# Tuning a nanobody against an ASCH domain-containing protein

The target is an ASCH domain-containing protein from Chloroflexota: MSRTKVLWVREPALQAILSGRKRVEVRVGYPNIRRLQRGDVLLLNERYPYRIRDIRVYPSHEALLAHEDPHTIAPHLRPEEVLPALRALYPPEKEALGVYALEIEPIEPSTNSQTDEATQ

The starting nanobody, numbered sequentially rather than by an antibody scheme: QVQLVESGGGLVQAGASLRLSCAASGSSDLDLVTEMGWYRQAPGKQRELVAAILARVPLTNYADSVKGRFTISRDRAKNMVYLQMNSLKPEDTAVYYCNFELNRPGESEESWGQGTQVTVSS

A model of the two together, with the target as the first chain:
Amino acid sequence: MSRTKVLWVREPALQAILSGRKRVEVRVGYPNIRRLQRGDVLLLNERYPYRIRDIRVYPSHEALLAHEDPHTIAPHLRPEEVLPALRALYPPEKEALGVYALEIEPIEPSTNSQTDEATQ
Amino acid sequence: QVQLVESGGGLVQAGASLRLSCAASGSSDLDLVTEMGWYRQAPGKQRELVAAILARVPLTNYADSVKGRFTISRDRAKNMVYLQMNSLKPEDTAVYYCNFELNRPGESEESWGQGTQVTVSS
């Protein structure tokens, strides 16, 4: 069963997602996050539909960053800033909920959208 | 914090209708609500989604078992969510719970009501 859910992201992260540079959103395992499934649609900031391609769960932010590319998570930050930024949002006690890497992809409105994958 | 109170449950015959209501209160926290929904739990079973509606976008999700029979709706001015249940079947017997999800960047939470019993007899 595929669901559409709203997920709010901060503006720098949103711009990175829209540009195609950020492909992984990081959350902790609040109940609404744990209910997400591969194939669900995230309506980012109530406007931009993205499909969940994969969900990977880690025991900590450090474990997540050992396996995920920090440039796909927060390309707007310097690499050394990523862990502190995640910890500012989700203190260590929240890591006990599980650290979720939500890999997302845009939902194509038509076959004429050829330019969205041209950037690196 | 959002507080939820359900009403409208009861004992009915198969084929009947019921309308569940969920009243929400919580001042500025209500602005953070992104989704409202109804879940149900029958004895010995896991709580399952029945219907959900996005707070500010007219998109709904229904469990396959209730499609065409149940309708979720909302009244934003009164902070109310409704579940119209038509053509009720014995397998719809459960405690029905209202759920509001609140979300913003870096934060997430939810609220549940205490539940209202719906019993559908032969």

All structures and outcomes here are computational predictions, not lab measurements.

## CDR2 and CDR3 around the target's strands

The first step combines L54Y in CDR2 with P105V in CDR3, and probably leaves the binder holding the target less tightly. Y54 keeps the leucine's packing on target V6 and adds backbone hydrogen bonds to target T4 and V6. V105, however, loses the proline's contacts with target W8, V9 and R10. Either replacement could be responsible, and neither is kept.

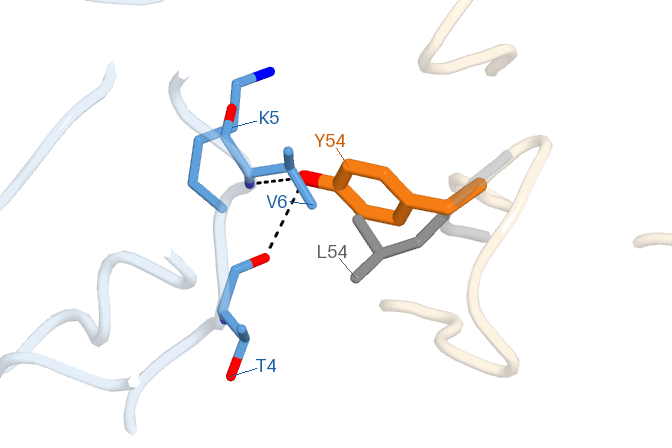
L54Y beside target T4, K5 and V6, with the old side chain gray, the new one orange and target residues blue. Here and below, any dashes link polar atoms that lie close in one sampled model; the description keeps to bonds found in a majority of the models.

Relative to the working design, still the starting sequence, E101Q in CDR3 seems to disfavor complex formation. The glutamate forms salt bridges with target K5 and R35, whereas the similarly sized but neutral glutamine only hydrogen-bonds to K5. Charge appears to matter here, and E101 stays.

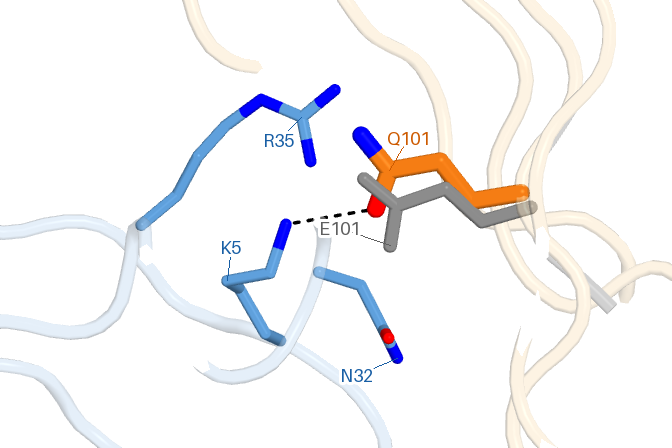
E101Q with target K5, N32 and R35.

Introducing R56Y into CDR2 is predicted to lower affinity sharply. The arginine packs against target E46 and pairs with its negative charge, which tyrosine cannot do. The variant has no reliable modelled pose, so blaming the lost salt bridge is only an inference. R56 stays.

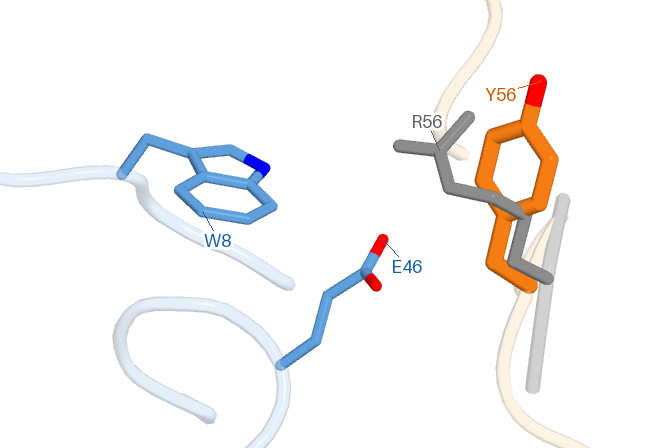
R56Y with target W8 and E46.

Next door, V57M probably leaves binding about as tight as before. Valine rests on target L43, and the longer methionine reaches E46 as well. Either hydrophobic side chain seems adequate, so the working design keeps valine.

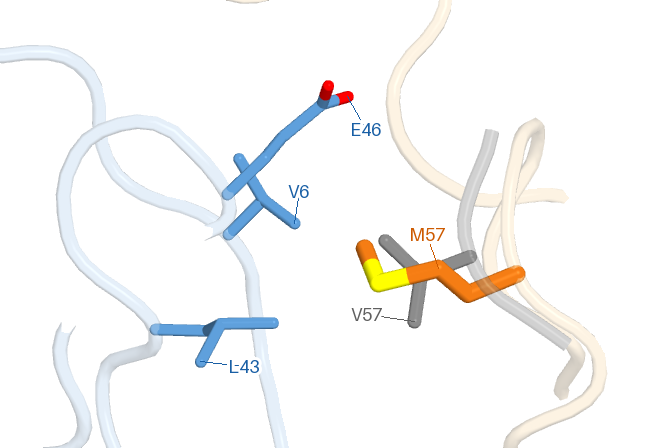
V57M with target V6, L43 and E46.

## CDR2 along target R3 to V6

Compared with the working design, N61D seems to favor complex formation. Asparagine already packs on target R3 and hydrogen-bonds to the backbone of target T4. Aspartate, nearly the same shape, keeps both and adds a salt bridge to R3, plausibly gaining an attraction without disturbing the fit. D61 joins the working design.

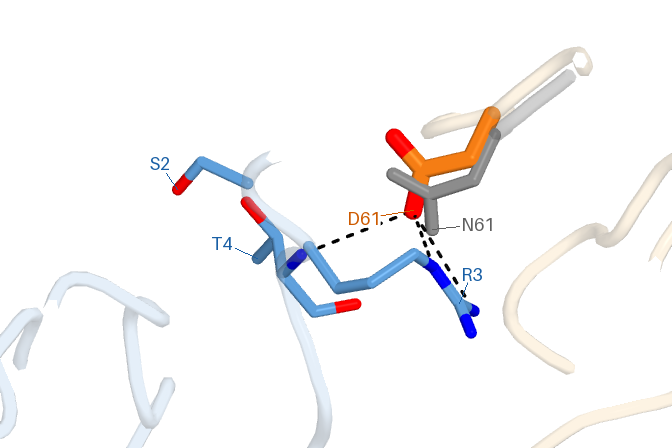
N61D with target S2, R3 and T4.

Introducing L54S lowers the predicted affinity. The small, polar serine hardly reaches target V6, and the binder shifts: its T34 also leaves V6, while its E35 and framework L49 move from target R3 to target R35. Leucine's hydrophobic packing may help seat the binder, and it is retained.

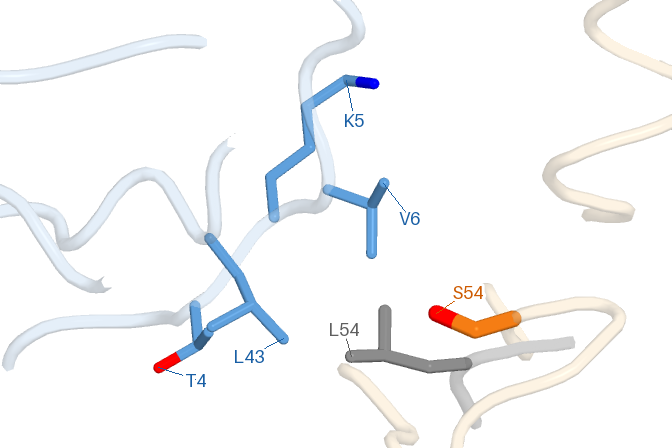
L54S with target T4, K5, V6 and L43.

## CDR3 and the target's loops and helices

Together, D29L in CDR1 and G106L in CDR3 probably make the binder hold on more tightly. Position 29 has no lasting target contact either way. At 106, glycine only grazes the target, whereas leucine packs on target R10 and L89 and hydrogen-bonds through its backbone to Y90. Binder N103 also gains a hydrogen bond to target N32. The contacts point toward L106, but neither replacement is tested alone, and both carry forward.

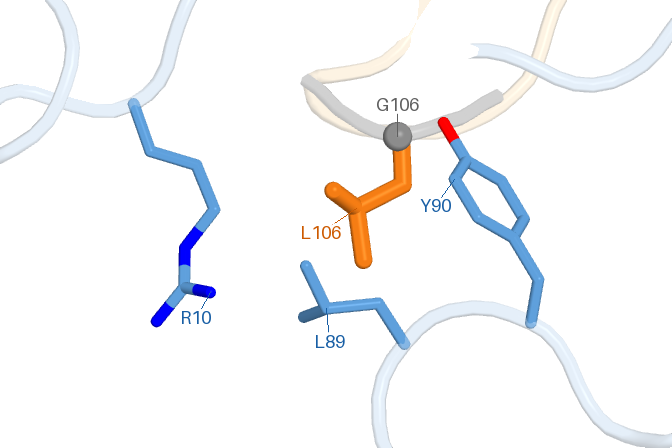
G106L with target R10, L89 and Y90.

Against this updated working design, E110Y in CDR3 seems to disfavor complex formation strongly. Glutamate packs on target P31 and forms a salt bridge with target R35. Tyrosine instead contacts target Y30 and N32, and the pose shifts, pulling binder E35 and L49 off target R3 and binder V57 off target L43. The lost charge, the added bulk or both may be responsible. E110 stays.

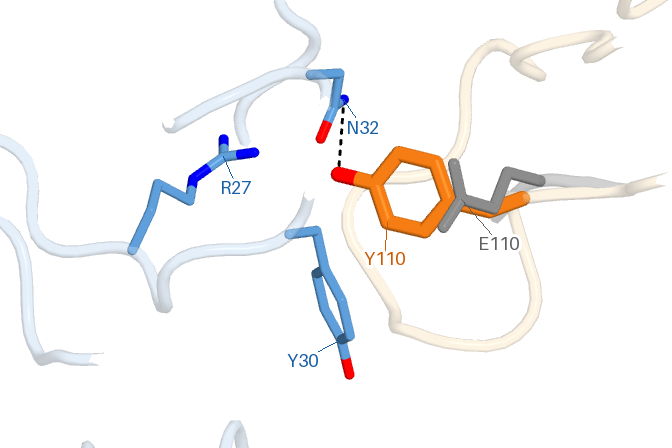
E110Y with target R27, Y30 and N32, the old binder laid onto the new pose.

Introducing E110D instead keeps the predicted affinity about level. The shorter aspartate gives up the packing on target P31 but holds the salt bridge to target R35, suggesting that charge counts for more than length here. The working design is unchanged.

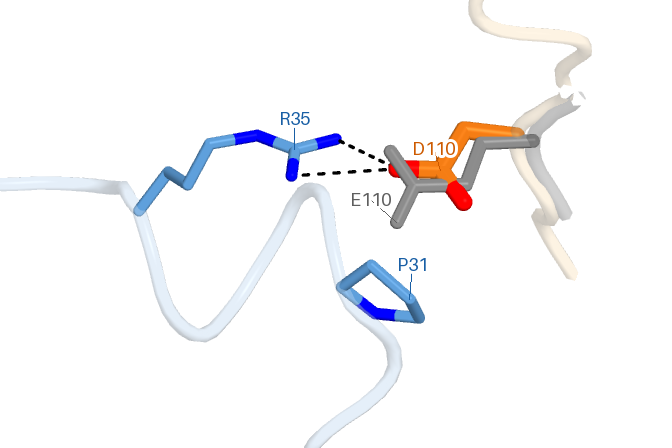
E110D with target P31 and R35.

N103Q, also in CDR3, probably tightens binding. Asparagine hydrogen-bonds to target N32. Glutamine, one methylene longer, instead bonds to the backbone of target V6 and W8 and packs on W8, while binder E101 picks up packing on N32. Backbone groups are less mobile partners than side chains, which may explain the gain. Q103 is carried forward.

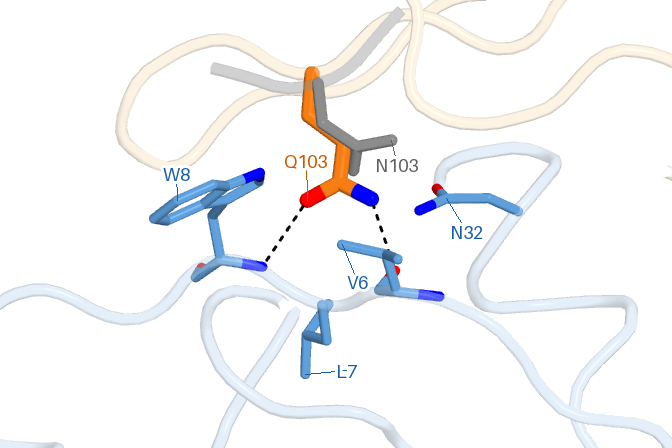
N103Q with target V6, L7, W8 and N32.

## CDR2 beside target T4

Relative to the working design, L59Y with D61S seems to leave complex formation largely unaffected. Serine still touches target R3 but loses the salt bridge and the hydrogen bond to target T4's backbone. Meanwhile Y59 packs on T4, which the leucine only brushed, and binder L54 gains contact there too. New packing may offset the lost polar contacts, though the pair cannot be disentangled. Neither is adopted.

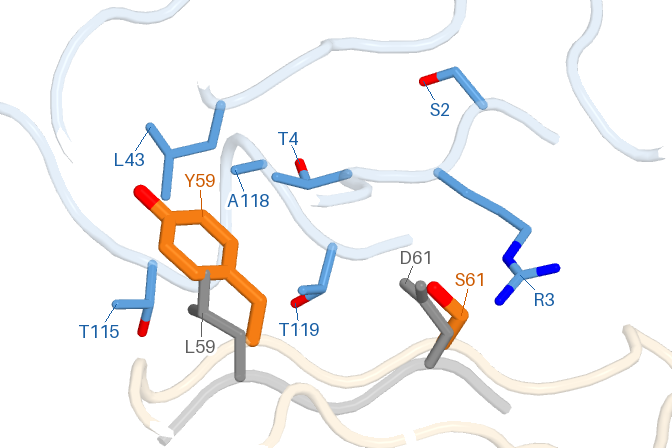
L59Y and D61S with target residues including R3, T4 and L43.

## Positions 101 and 106 in CDR3, with CDR2

Introducing L106W is expected to keep affinity roughly where it is. Tryptophan packs on target R10 and L89 as leucine does, and adds packing on Y90 but loses the backbone hydrogen bond to it. The extra bulk fits without evident benefit, so L106 remains.

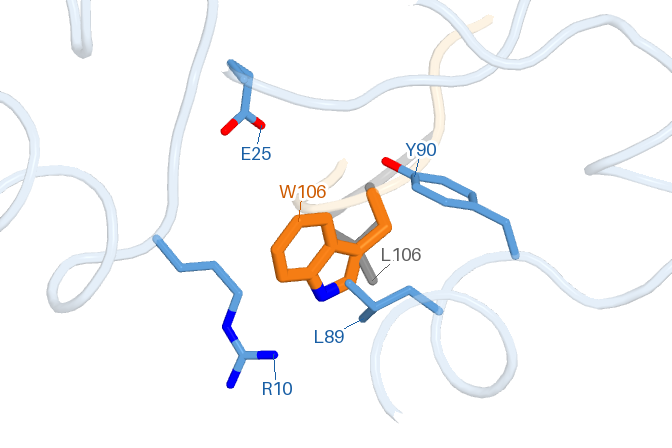
L106W with target R10, E25, L89 and Y90.

Combining R56Y with E101Y probably leaves the binder far more weakly bound. Both replacements remove charges that formed salt bridges, to target E46 and to target K5 and R35 respectively, and no dependable pose emerges. R56Y had a similar effect alone, so this step says little about Y101. Both are dropped.

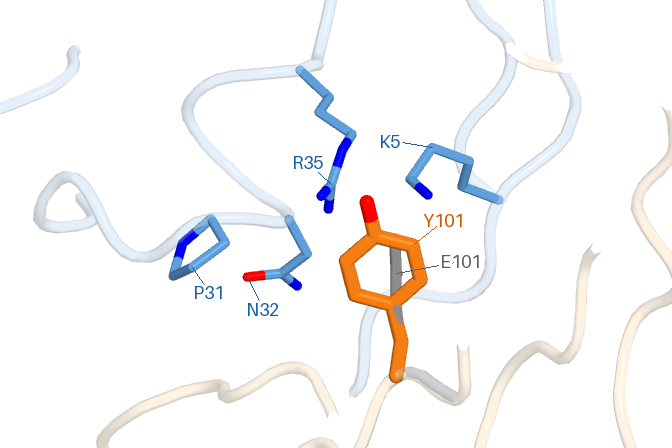
E101Y with target K5, P31, N32 and R35, the variant laid onto the earlier design's pose.

Compared with the working design, E101D seems to disfavor complex formation. Aspartate keeps both salt bridges, to target K5 and R35, but no longer packs on target N32. Taken with E101Q, this suggests that the position needs glutamate's reach as well as its charge, so E101 stays.

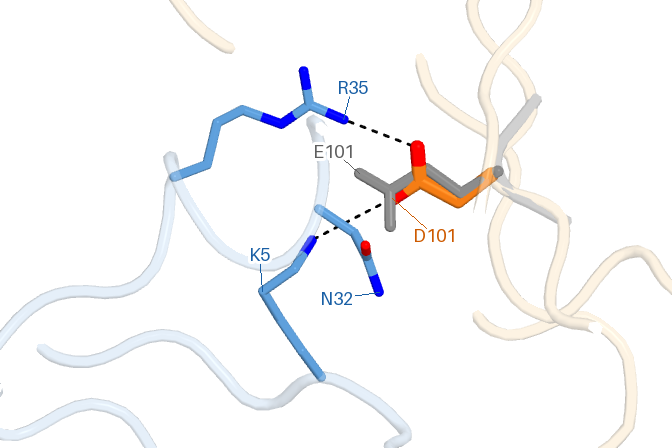
E101D with target K5, N32 and R35.

Introducing L106D leaves the computed affinity about the same. Aspartate preserves leucine's contacts, packs on target Y90 and forms a salt bridge with target R10, but it also sits near the like charge of target E25. Attraction and repulsion may cancel, or the position may simply be permissive. Leucine is kept.

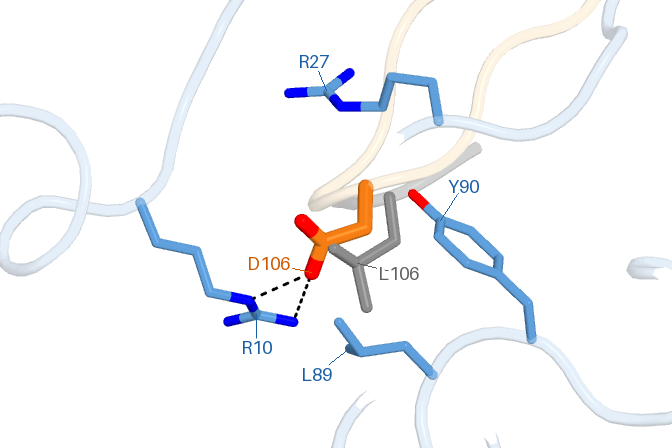
L106D with target R10, R27, L89 and Y90.

L59G with L106E probably leaves binding just as tight. Glutamate likewise packs on target R10, L89 and Y90, keeps the backbone hydrogen bond and pairs with R10. Glycine removes a marginal contact. Elsewhere, binder V57 leaves target L43 and binder Q103 gains target L7. These shifts bring no clear net benefit, and neither replacement is kept.

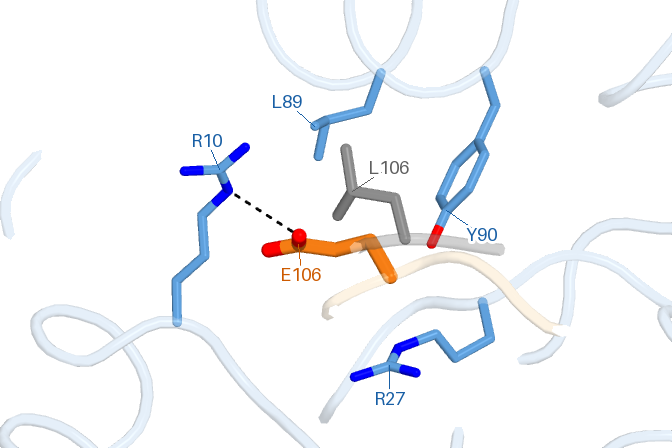
L106E with target R10, R27, L89 and Y90.

## The interface as a whole

The best design carries D29L, N61D, N103Q and G106L. It has a confidently modelled interface and is predicted to bind far better than the starting nanobody.

Its sequence is: QVQLVESGGGLVQAGASLRLSCAASGSSLLDLVTEMGWYRQAPGKQRELVAAILARVPLTDYADSVKGRFTISRDRAKNMVYLQMNSLKPEDTAVYYCNFELQRPLESEESWGQGTQVTVSS

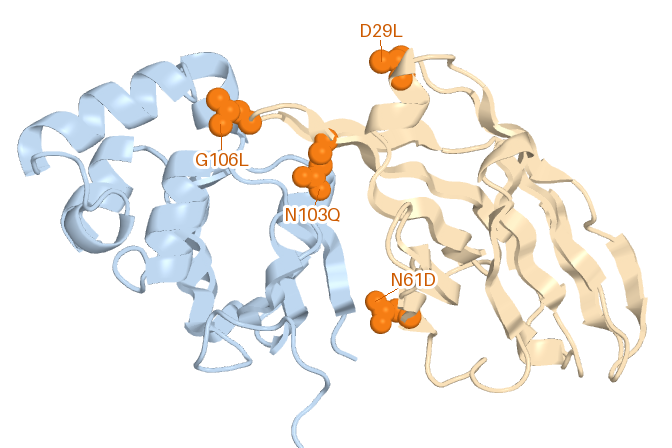
The whole final complex, with the target pale blue, the binder pale orange and side chains that differ from the start as orange spheres.

The predictions favor a binder that matches this target's charges. Facing target K5 and R35, binder position 101 does best as glutamate, while 110 accepts either acid opposite R35. Aspartate at 61 suits target R3, although serine is tolerated alongside Y59. Binder E35, never varied, also pairs with target R3 and K5. Opposite target E46, the predictions favor keeping arginine at 56.

Between these charges, they favor leucine at 54 against target V6 and glutamine at 103 reaching the backbone of target V6 and W8. Position 106 seems to want a side chain that touches target R10 and L89, whether hydrophobic or acidic. Position 57 takes valine or methionine, and 59 looks forgiving, though it changes only in pairs.

The replacements to avoid, on these predictions, are tyrosine at 56 or 110, a neutral or shorter residue at 101, serine at 54, and L54Y combined with P105V.